# Shaping a minibinder for the CheW-like domain-containing protein from Eubacteriales

The target is a CheW-like domain-containing protein from Eubacteriales, and the sequence shown may be one domain of it.

Target sequence: MSMEEQKFVIFQLADQRYGMHLMRVNGIEQDYHVIPVPNAPEGISGIINLRGIVIPVYSLRERFGMNPRIDNPGKSLLVTNSHGTLLAYEVDAVEEIEEVSKECINPMPSVASNEETSFMEWVLHIGNDIVIAINVDKVLSEDAKQLVDQLIEENQ

Starting binder, 88 residues: GKDKKKFEKKEAEEAIKMLLEFVEGAIKFMEEYGDPKDDLKKEIKDILEIIEDPPKGHNYRDVRKIARKFMRAFLIKFLKEYFKEKLQ

In silico complex, binder last:
């Protein structure tokens, strides 16, 4: 029984690997067109129309303080669900799905935790690597969530 | 109009606060786990230089980007040292 193992989607931003719970990922899109939106909330690069559904696109590069990457044919969207709200996270690449044993999943140590890092909730040990896993519910502030909801409503 | 400049100043101050919180966390980490090669101390020095003399002409997004860059760089280093005995 795999109740003591959890599945994570592993993705890249620059030269680092990160994870998010597979159960939070509704889909992975690689052939998409982001429609820019004026005055978008911080982190939101625009929207996509995915089979009739408007989904805001959030730049994880921007969230991690990275410069945009101009030419990335391998870029992908991780379409996630946070309490009924769909949000697409743009990443440099999606690598694989990893099954991670409970003993290899640790909470982020409190000494490394602050308001800016609260969404980086878990530390995964995969082989000889440390992989930070994010909690999709905590990436957006409450104010940003309201602006995202408004953005979705205005573009339906 | 002038509320934009006031808002940008507040966001820059919040970014500086984040860097200071990182420094405080790193110091607590070194007190508990040590820093035998002074690697963390050297990186803290770089952060403190930015806090004392922030880049000129930047709006709040530039300061936040700098803070997030250091957050990312230091976090991996902290975690490697923090979990050193578990990475076998």
């Amino acid at each position: 029984m795999s109740m003591e193992e959890q599945k994570f989607v592993i993705f890249q931003l620059a030269d680092q690997r990160y994870g998010m719970h597979l159960m939070r990922v509704n889909g992975i899109e690689q052939d998409y067109h982001v429609i820019p939106v004026p005055n978008a909330p911080e982190g939101i690069s625009g929207i996509i129309n995915l089979r009739g559904i408007v989904i805001p696109v959030y730049s994880l590069r921007e969230r991690f303080g990275m410069n945009p990457r101009i030419d990335n044919p391998g870029k992908s969207l991780l379409v996630t669900n946070s309490h009924g709200t769909l949000l697409a996270y743009e990443v440099d690449a999606v690598e694989e799905i990893e099954e991670v044993s409970k003993e290899c999943i640790n909470p982020m140590p409190s000494v490394a935790s602050n308001e800016e890092t609260s969404f980086m909730e878990w530390v995964l040990h995969i082989g000889n690597d440390i992989v930070i896993a994010i909690n999709v519910d905590k990436v957006l502030s409450e104010d940003a969530k309201q602006l995202v909801d408004q953005l979705i409503e205005e573009n339906q | 109009g002038k509320d934009k400049k006031k808002f940008e100043k507040k966001e820059a101050e919040e970014a500086i606060k984040m860097l200071l919180e990182f420094v405080e966390g790193a110091i607590k980490f070194m007190e508990e786990y040590g820093d035998p090669k002074d690697d963390l101390k050297k990186e803290i020095k770089d952060i403190l230089e930015i806090i004392e003399d922030p880049p000129k002409g930047h709006n709040y997004r530039d300061v936040r980007k700098i803070a997030r860059k250091f957050m990312r760089a230091f976090l991996i280093k902290f975690l490697k040292e923090y979990f050193k005995e578990k990475l076998q």

The structures and binding effects described here may be plausible, but all of them are computed and none has been measured.

## Trial 1: Arg72 to Tyr

The first substitution changes Arg72 to Tyr in helix 3 of the binder. In the starting design, Arg72 hydrogen-bonds to the backbone of the target's Phe64 and rests against Phe64 and Met66.

Computed binding goes up, and the tyrosine version becomes the current lead. Tyr72 still packs against Phe64 but now also reaches Phe119 and Met120. It hydrogen-bonds to target Arg63 and to the backbone of Glu116. Elsewhere, binder Phe78 gains contact with Val111 and Ala112, while Phe29 lets go of Val111. A likely reason for the gain is that an aromatic ring with a hydroxyl suits a patch that is greasy in the middle and polar at its edge.

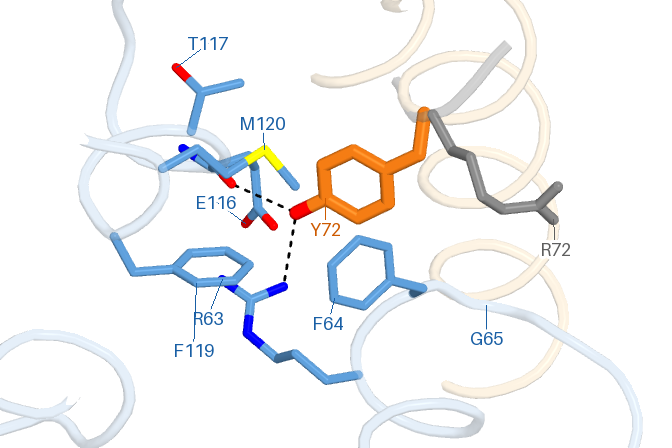
Arg72 to Tyr in the binder, with the old side chain in gray, the new one in orange and target residues Arg63, Phe64, Glu116, Phe119 and Met120 among those in blue. Each close-up shows one of several predicted models, with close polar atoms joined by dashes; the text counts only contacts that most of the models share.

## Trial 2: Lys80 to Arg

Further along helix 3, binder Lys80 lies against the target's Ile130, a strand residue. The substitution is Lys80 to Arg, which keeps the positive charge and changes the group that carries it.

Computed binding stays about level, so the current lead is unchanged and keeps Lys80. In the model, Arg80 forms a salt bridge with target Asp129 in place of the packing on Ile130. One contact may simply be traded for another of similar worth.

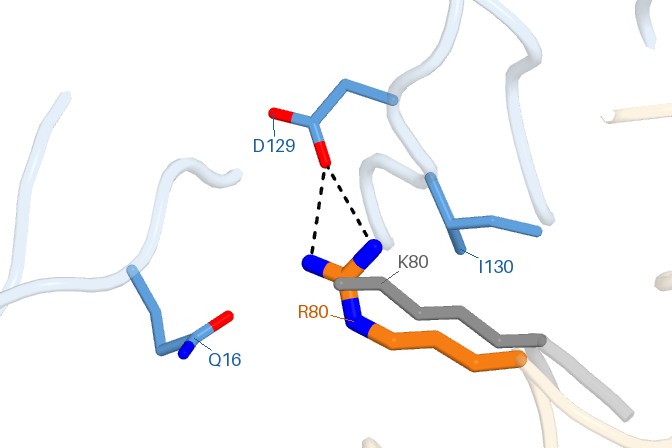
Lys80 to Arg in the binder, near target residues Asp129 and Ile130.

## Trial 3: Ile76 to Asp and Phe83 to Val

Two helix 3 residues change together here. Binder Ile76 packs against Gln16 and Ile132 of the target. Phe83 fills a larger apolar area made by Asn106, Pro109, Val123 and His125. The substitutions are Ile76 to Asp and Phe83 to Val.

The modelled interaction gets much weaker, and the current lead stands. Neither new side chain can be placed with confidence, so there are no new contacts to interpret. The pair puts a negative charge where an apolar side chain sat and shrinks an aromatic one, and either change could plausibly hurt. The trial cannot say how the loss divides between them.

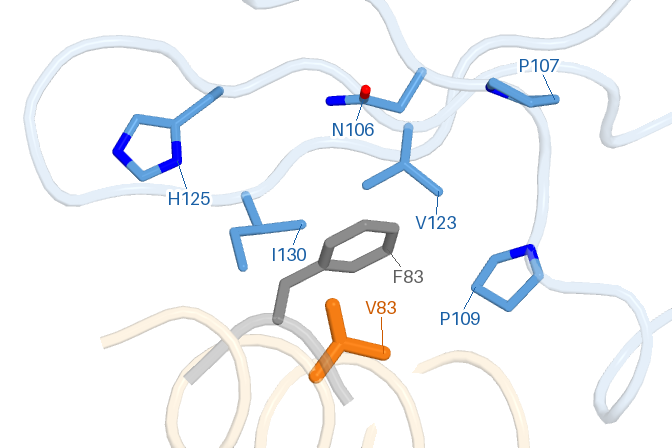
Phe83 to Val in the binder, beside target residues Asn106, Pro109, Val123 and His125.

## Trial 4: Arg68 to Lys

Binder Arg68 sits near the middle of helix 3. It forms salt bridges with Glu42 and Glu116 of the target and packs on Arg63, despite sharing that residue's positive charge. The substitution, Arg68 to Lys, preserves the charge.

Computed binding goes down, and arginine stays in the current lead. Lys68 makes only slight contact with Arg63, Phe64, Gly65 and Glu116, and neither salt bridge remains. Binder Tyr72 also loses its hydrogen bond to Arg63. Positive charge alone therefore appears insufficient here. Arginine's larger head group, with more hydrogen-bonding capacity, probably serves this spot better.

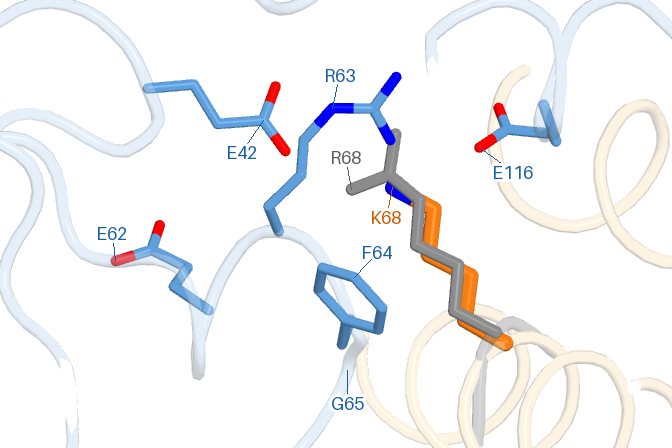
Arg68 to Lys in the binder, among target residues Glu42, Arg63, Phe64, Gly65 and Glu116.

## Trial 5: Arg68 to Thr and Phe83 to Asn

The same arginine changes again, this time with Phe83. In the current lead, Arg68 bridges the target's Glu42 and Glu116, while Phe83 packs among Asn106, Pro109, Val123 and His125. The substitutions are Arg68 to Thr and Phe83 to Asn.

A large drop in computed binding follows, and the current lead is kept. Neither threonine nor asparagine has a position the model can vouch for. The likely problem is that the pair removes a charge facing two acidic residues and an aromatic ring from an apolar pocket, though the two effects cannot be separated.

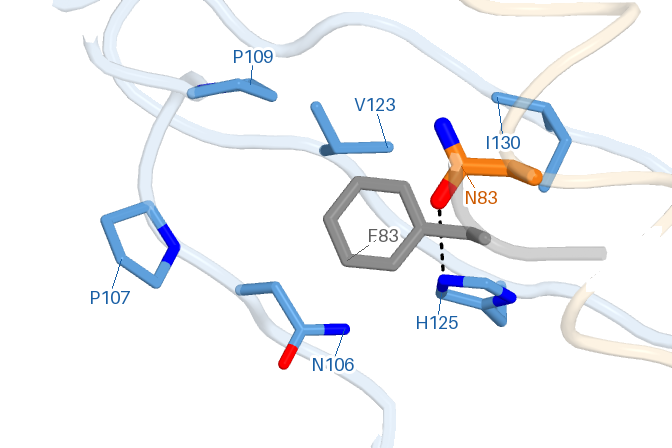
Phe83 to Asn in the binder, beside target residues Asn106, Pro109, Val123 and His125.

## Trial 6: Arg68 to Ile and Tyr72 to Glu

These two residues lie one helical turn apart. Arg68 holds its salt bridges to target Glu42 and Glu116. Tyr72 packs on Phe64, Phe119 and Met120, with hydrogen bonds to Arg63 and to the backbone of Glu116. The substitutions are Arg68 to Ile and Tyr72 to Glu.

The modelled interaction becomes far weaker, so both original residues stay in the current lead. Once more the new side chains have no dependable placement. Together the substitutions take away a positive charge and add a negative one close to the target's Glu116, which probably creates an electrostatic mismatch. The share belonging to each remains unknown.

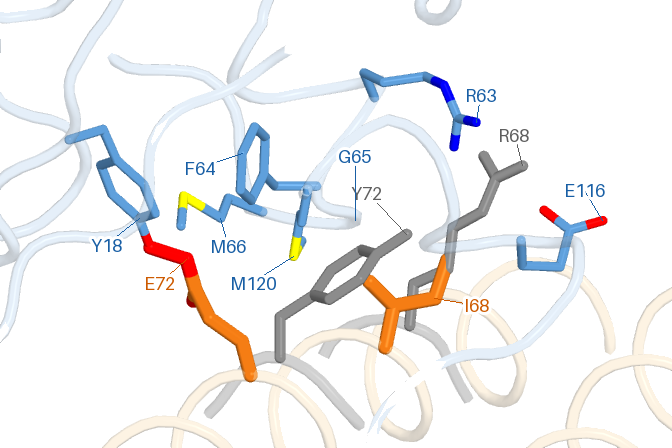
Arg68 to Ile and Tyr72 to Glu in the binder, near target residues Arg63, Phe64, Glu116 and Met120.

## Trial 7: Met18 to Ser

Attention moves to helix 1, where binder Met18 packs on target Glu116. The substitution, Met18 to Ser, replaces a long, apolar side chain with a short, polar one.

Computed binding goes up, and the serine version becomes the current lead. Residue 18 now packs on both Asn114 and Glu116 of the target, and its own backbone hydrogen-bonds to Asn114. Nearby, binder Ala15 gains contact with Glu116, and Phe22 with Ala112. There are costs too: Arg68 gives up its salt bridge to Glu42, and binder Glu11 comes close to that same acidic residue. A small side chain probably lets helix 1 settle better against this polar loop.

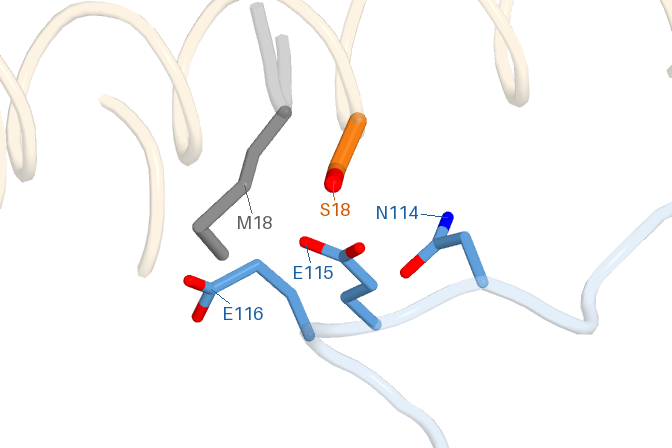
Met18 to Ser in the binder, with the old binder laid onto the new pose and target residues Asn114, Glu115 and Glu116 drawn.

## Trial 8: Phe83 to Tyr

Phe83 returns, now changed alone. In the current lead it packs on Asn106, Pro109, Val123 and His125 of the target. The substitution is Phe83 to Tyr, which keeps the ring and adds a hydroxyl.

There is no clear change in computed binding, and phenylalanine is retained. Tyr83 keeps every one of those contacts, adds packing on Ile130 and hydrogen-bonds to the backbone of Pro107. The extra contacts bring no visible gain, perhaps because placing a polar hydroxyl in a largely apolar setting has a cost of its own.

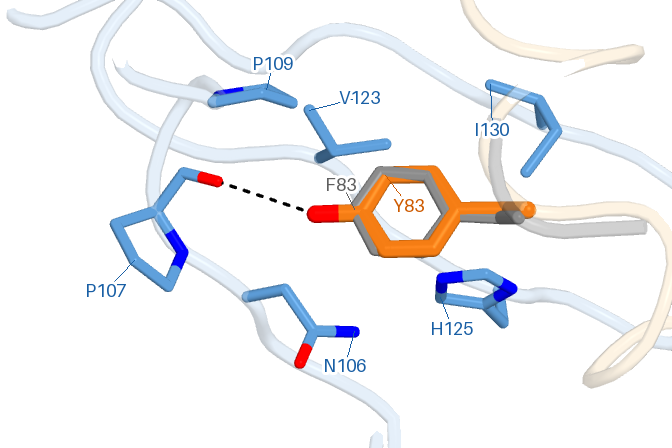
Phe83 to Tyr in the binder, among target residues Asn106, Pro107, Pro109, Val123, His125 and Ile130.

## Trial 9: Lys80 to Arg

The substitution from Trial 2 is repeated on the newer lead. Binder Lys80 still packs on target Ile130, and it changes to Arg.

Again the predicted effect is close to nil, and Lys80 stays in the current lead. This time Arg80 keeps the packing on Ile130 and adds a salt bridge with Asp129. Even so, the added bridge brings no net benefit, possibly because a charge pair at this position is worth little overall.

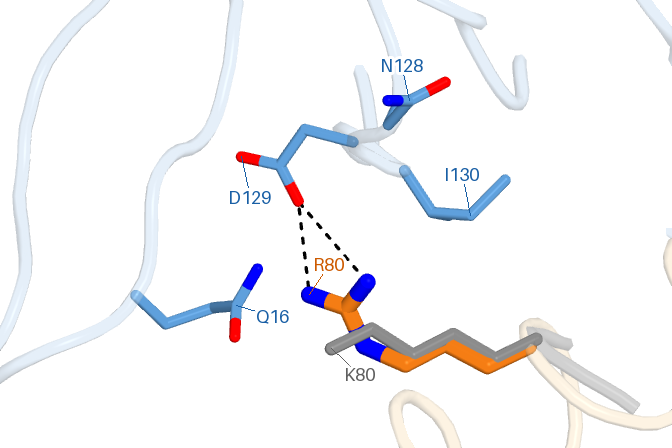
Lys80 to Arg in the binder, near target residues Asp129 and Ile130.

## Trial 10: Glu11 to Ser and Lys65 to Ile

One substitution falls in each of two helices. Binder Glu11, in helix 1, lies near target Glu42, a pairing of like charges. Lys65, in helix 3, packs on target Gly65. They change to Ser and Ile respectively.

Computed binding goes down, and the current lead keeps both original residues. Ser11 has no lasting contact with the target, while Ile65 packs on Gly65 much as the lysine did. The contacts do not explain the loss. Removing Glu11 even relieves an apparent repulsion, and the trial cannot show which substitution is responsible.

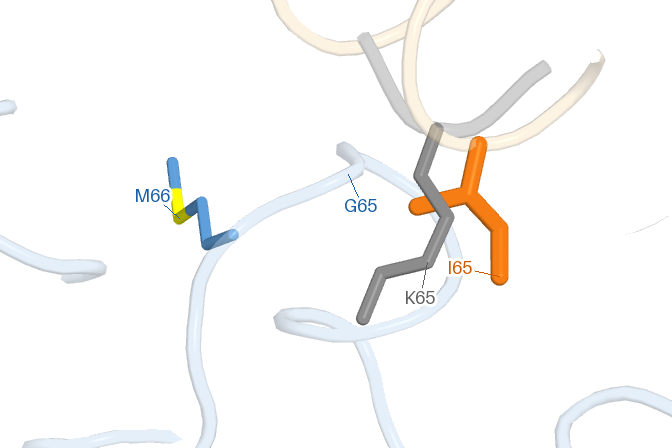
Lys65 to Ile in the binder, beside target residues Gly65 and Met66.

## Trial 11: Ala15 to Val and Ile44 to Phe

Binder Ala15, in helix 1, packs on target Glu116. Ile44, in helix 2, has no steady contact with the target. The substitutions are Ala15 to Val and Ile44 to Phe, both towards larger apolar side chains.

The modelled interaction gets stronger, and this double variant becomes the current lead. Val15 remains against Glu116, and Phe44 still stays clear of the target. Binder Phe78 gains contact with Pro109 and Ala112. The added bulk may help the binder's helices support the interface, but this is tentative, and the two substitutions cannot be credited separately.

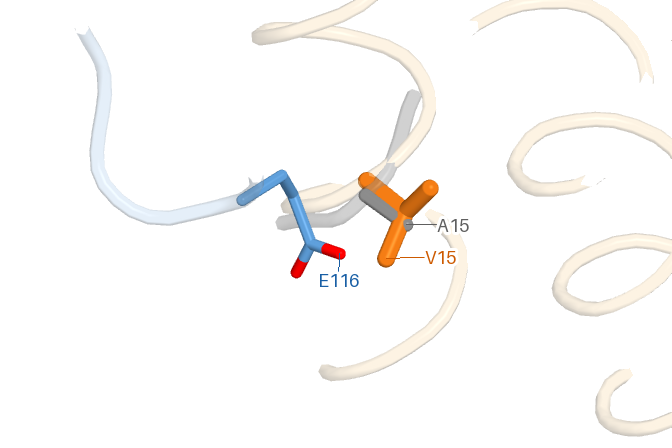
Ala15 to Val in the binder, next to target residue Glu116.

## Trial 12: Ala26 to Glu

Binder Ala26 lies in helix 1, only just within reach of target Val111. The substitution, Ala26 to Glu, brings in a longer side chain with a negative charge.

The predicted loss is large, and alanine stays in the current lead. Glu26 has the same marginal contact with Val111. Farther off, binder Phe78 loses Pro109 and Leu79 loses Ile130. A charged group next to an apolar target residue is a poor match, which probably contributes to the loss.

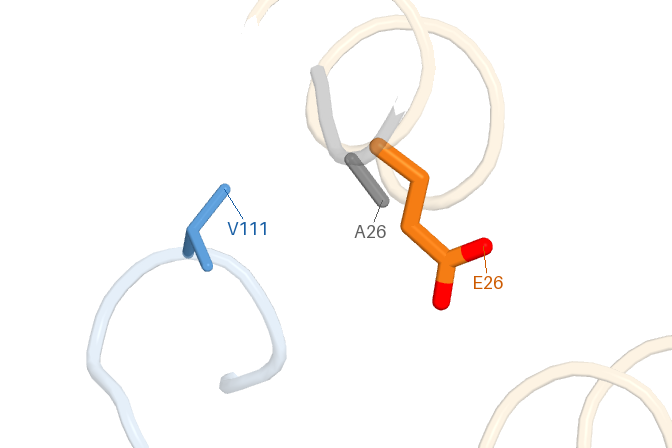
Ala26 to Glu in the binder, near target residue Val111.

## Trial 13: Met71 to Glu

In helix 3, binder Met71 packs on target Glu116. The substitution puts a glutamate there instead.

Computed binding falls a long way, leaving the current lead as it was. Glu71 does gain a hydrogen bond to Asn114, and binder Ser18 gains one to the same residue. However, Glu71 also sits close to Glu116, Tyr72 loses its hydrogen bond to Glu116, and the packing of Phe78 on Pro109 and Leu79 on Ile130 disappears. Repulsion between two negative charges is the likely main fault.

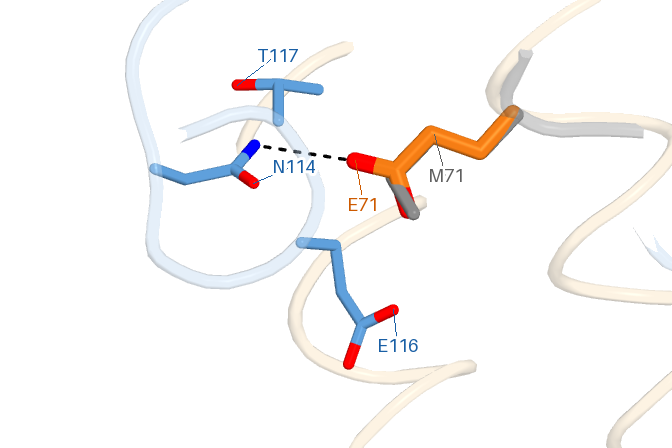
Met71 to Glu in the binder, near target residues Asn114, Glu116 and Thr117.

## Trial 14: Glu24 to Asp and Phe83 to Tyr

Phe83 to Tyr appears again, now paired with Glu24 to Asp in helix 1. Glu24 has no steady contact with the target. Phe83 packs on Asn106, Pro109, Val123, His125 and Ile130.

The pair lowers computed binding, and the current lead is kept. Tyr83 retains all of the phenylalanine's contacts and adds a hydrogen bond to the backbone of Pro107, while Asp24 touches nothing steadily. Binder Phe78 loses Pro109 and Ala112, although Leu75 gains Met120. The local contacts give no clear cause, and the loss cannot be assigned to either substitution.

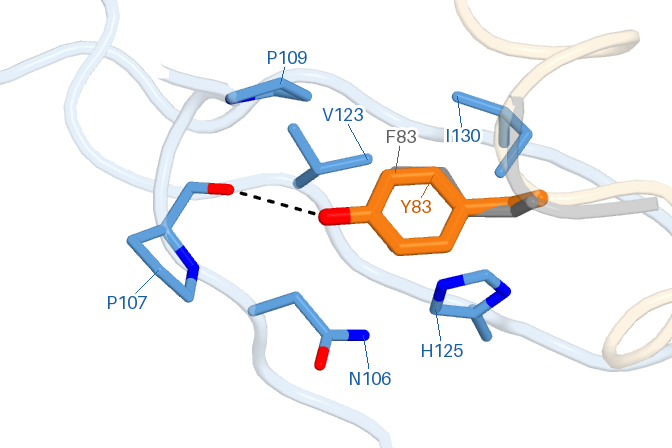
Phe83 to Tyr in the binder, among target residues Asn106, Pro107, Pro109, Val123, His125 and Ile130.

## Trial 15: Ile76 to Lys

Binder Ile76 packs on Gln16 and Ile132 of the target. Here it changes alone, to Lys.

The modelled interaction gets weaker, and isoleucine remains in the current lead. Lys76 hydrogen-bonds to the backbones of target Arg17 and Ile130, but the packing on Gln16 and Ile132 is gone. Phe78 also loses Pro109 and Ala112. The new hydrogen bonds probably do not repay the loss of an apolar side chain beside Ile132.

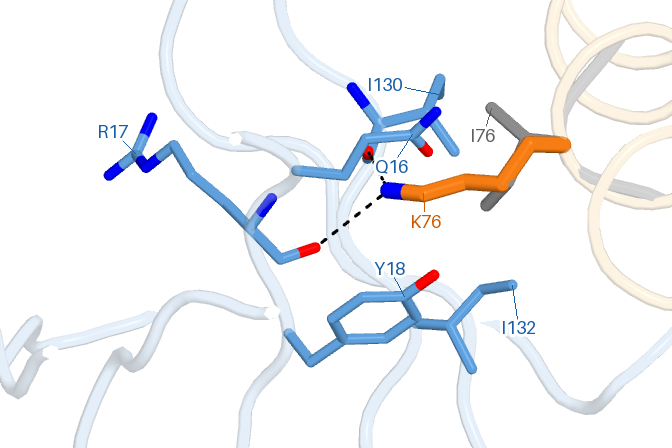
Ile76 to Lys in the binder, near target residues Gln16, Arg17, Ile130 and Ile132.

## Trial 16: Val15 to Tyr

Val15, on helix 1 of the current lead, packs on target Glu116. The substitution to Tyr adds both a ring and a hydroxyl.

Computed binding drops sharply, so valine stays. Tyr15 does pack on Glu116 and hydrogen-bonds to it, yet neighboring Ser18 loses its own contact with Glu116, and Phe78 separates from Pro109. The side chain is probably too bulky for the space between helix 1 and this loop.

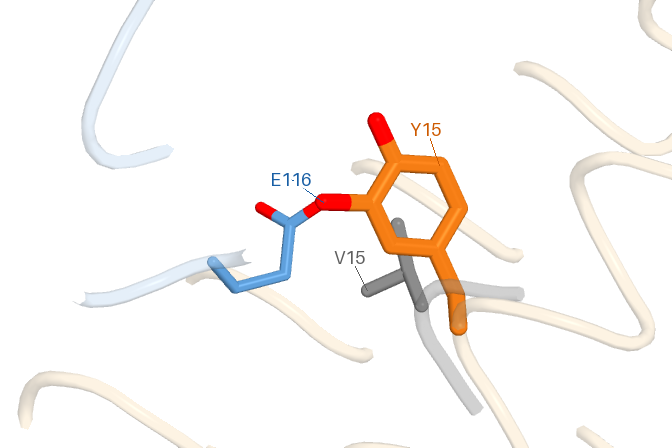
Val15 to Tyr in the binder, next to target residue Glu116.

## Trial 17: Arg68 to Val

The last substitution returns to Arg68, which in the current lead forms a salt bridge with target Glu116 and lies close to the like-charged Arg63. It changes to Val, with no second substitution.

Computed binding goes down, and arginine is kept. Val68 packs on target Phe64, but the salt bridge is lost. Ser18 no longer packs on Glu116, and Tyr72 loses its hydrogen bonds to Arg63 and to the side chain of Glu116. An apolar side chain probably cannot replace the charge that Glu116 favors here.

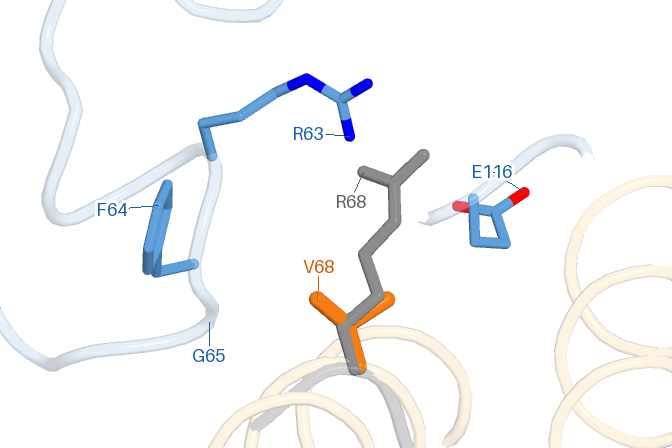
Arg68 to Val in the binder, among target residues Arg63, Phe64, Gly65 and Glu116.

## The final design

The best design overall is the lead from Trial 11. It carries Arg72 to Tyr, Met18 to Ser, Ala15 to Val and Ile44 to Phe, and its computed binding is far better than that of the starting design.

Final binder: GKDKKKFEKKEAEEVIKSLLEFVEGAIKFMEEYGDPKDDLKKEFKDILEIIEDPPKGHNYRDVRKIARKFMYAFLIKFLKEYFKEKLQ

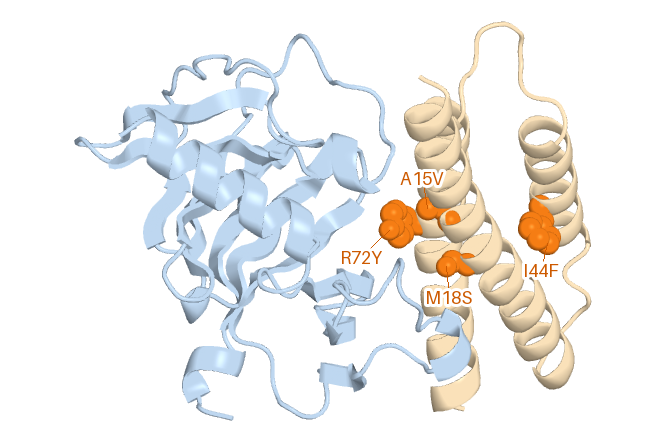
The whole final complex, with the target in pale blue, the binder in pale orange and the side chains that differ from the start shown as orange spheres.

## What this target wants from a binder

The predictions favor a helix 3 that combines an apolar stripe with a few well-placed polar groups. Position 83 calls for an aromatic side chain against Asn106, Pro109, Val123 and His125. Phenylalanine and tyrosine come out level when exchanged alone, whereas valine and asparagine appear only in pairs that do much worse. Position 76 favors isoleucine beside Gln16 and Ile132. Lysine alone weakens the computed interaction, and aspartate is part of a pair that fares far worse. In the final model, Leu75, Phe78 and Leu79 extend this apolar surface, although none of them was varied.

Around the target's Glu116, charge and size both matter. Position 68 favors arginine: lysine and valine each lose ground alone, and threonine and isoleucine belong to pairs with heavy losses. Position 72 favors tyrosine over arginine, since it can pack on Phe64, Phe119 and Met120 while hydrogen-bonding to Arg63 and Glu116. Position 71 favors methionine over glutamate.

Helix 1 needs small side chains where it meets the loop at Asn114 and Glu116. Serine is preferred to methionine at position 18. At position 15, valine does far better than tyrosine, but its advantage over alanine is uncertain because it arrived together with Ile44 to Phe. Near Val111, position 26 favors alanine over glutamate.

Some positions are tolerant or unresolved. Lysine and arginine are about equal at position 80, and the paired changes at 11 and 65 leave their separate roles open.

The main things to avoid are new negative charges near Glu116 or Val111, charged side chains at position 76, and bulk at position 15. A new hydrogen bond is no guarantee of improvement either: several substitutions gain one and still show no predicted benefit, often while apolar packing is lost elsewhere.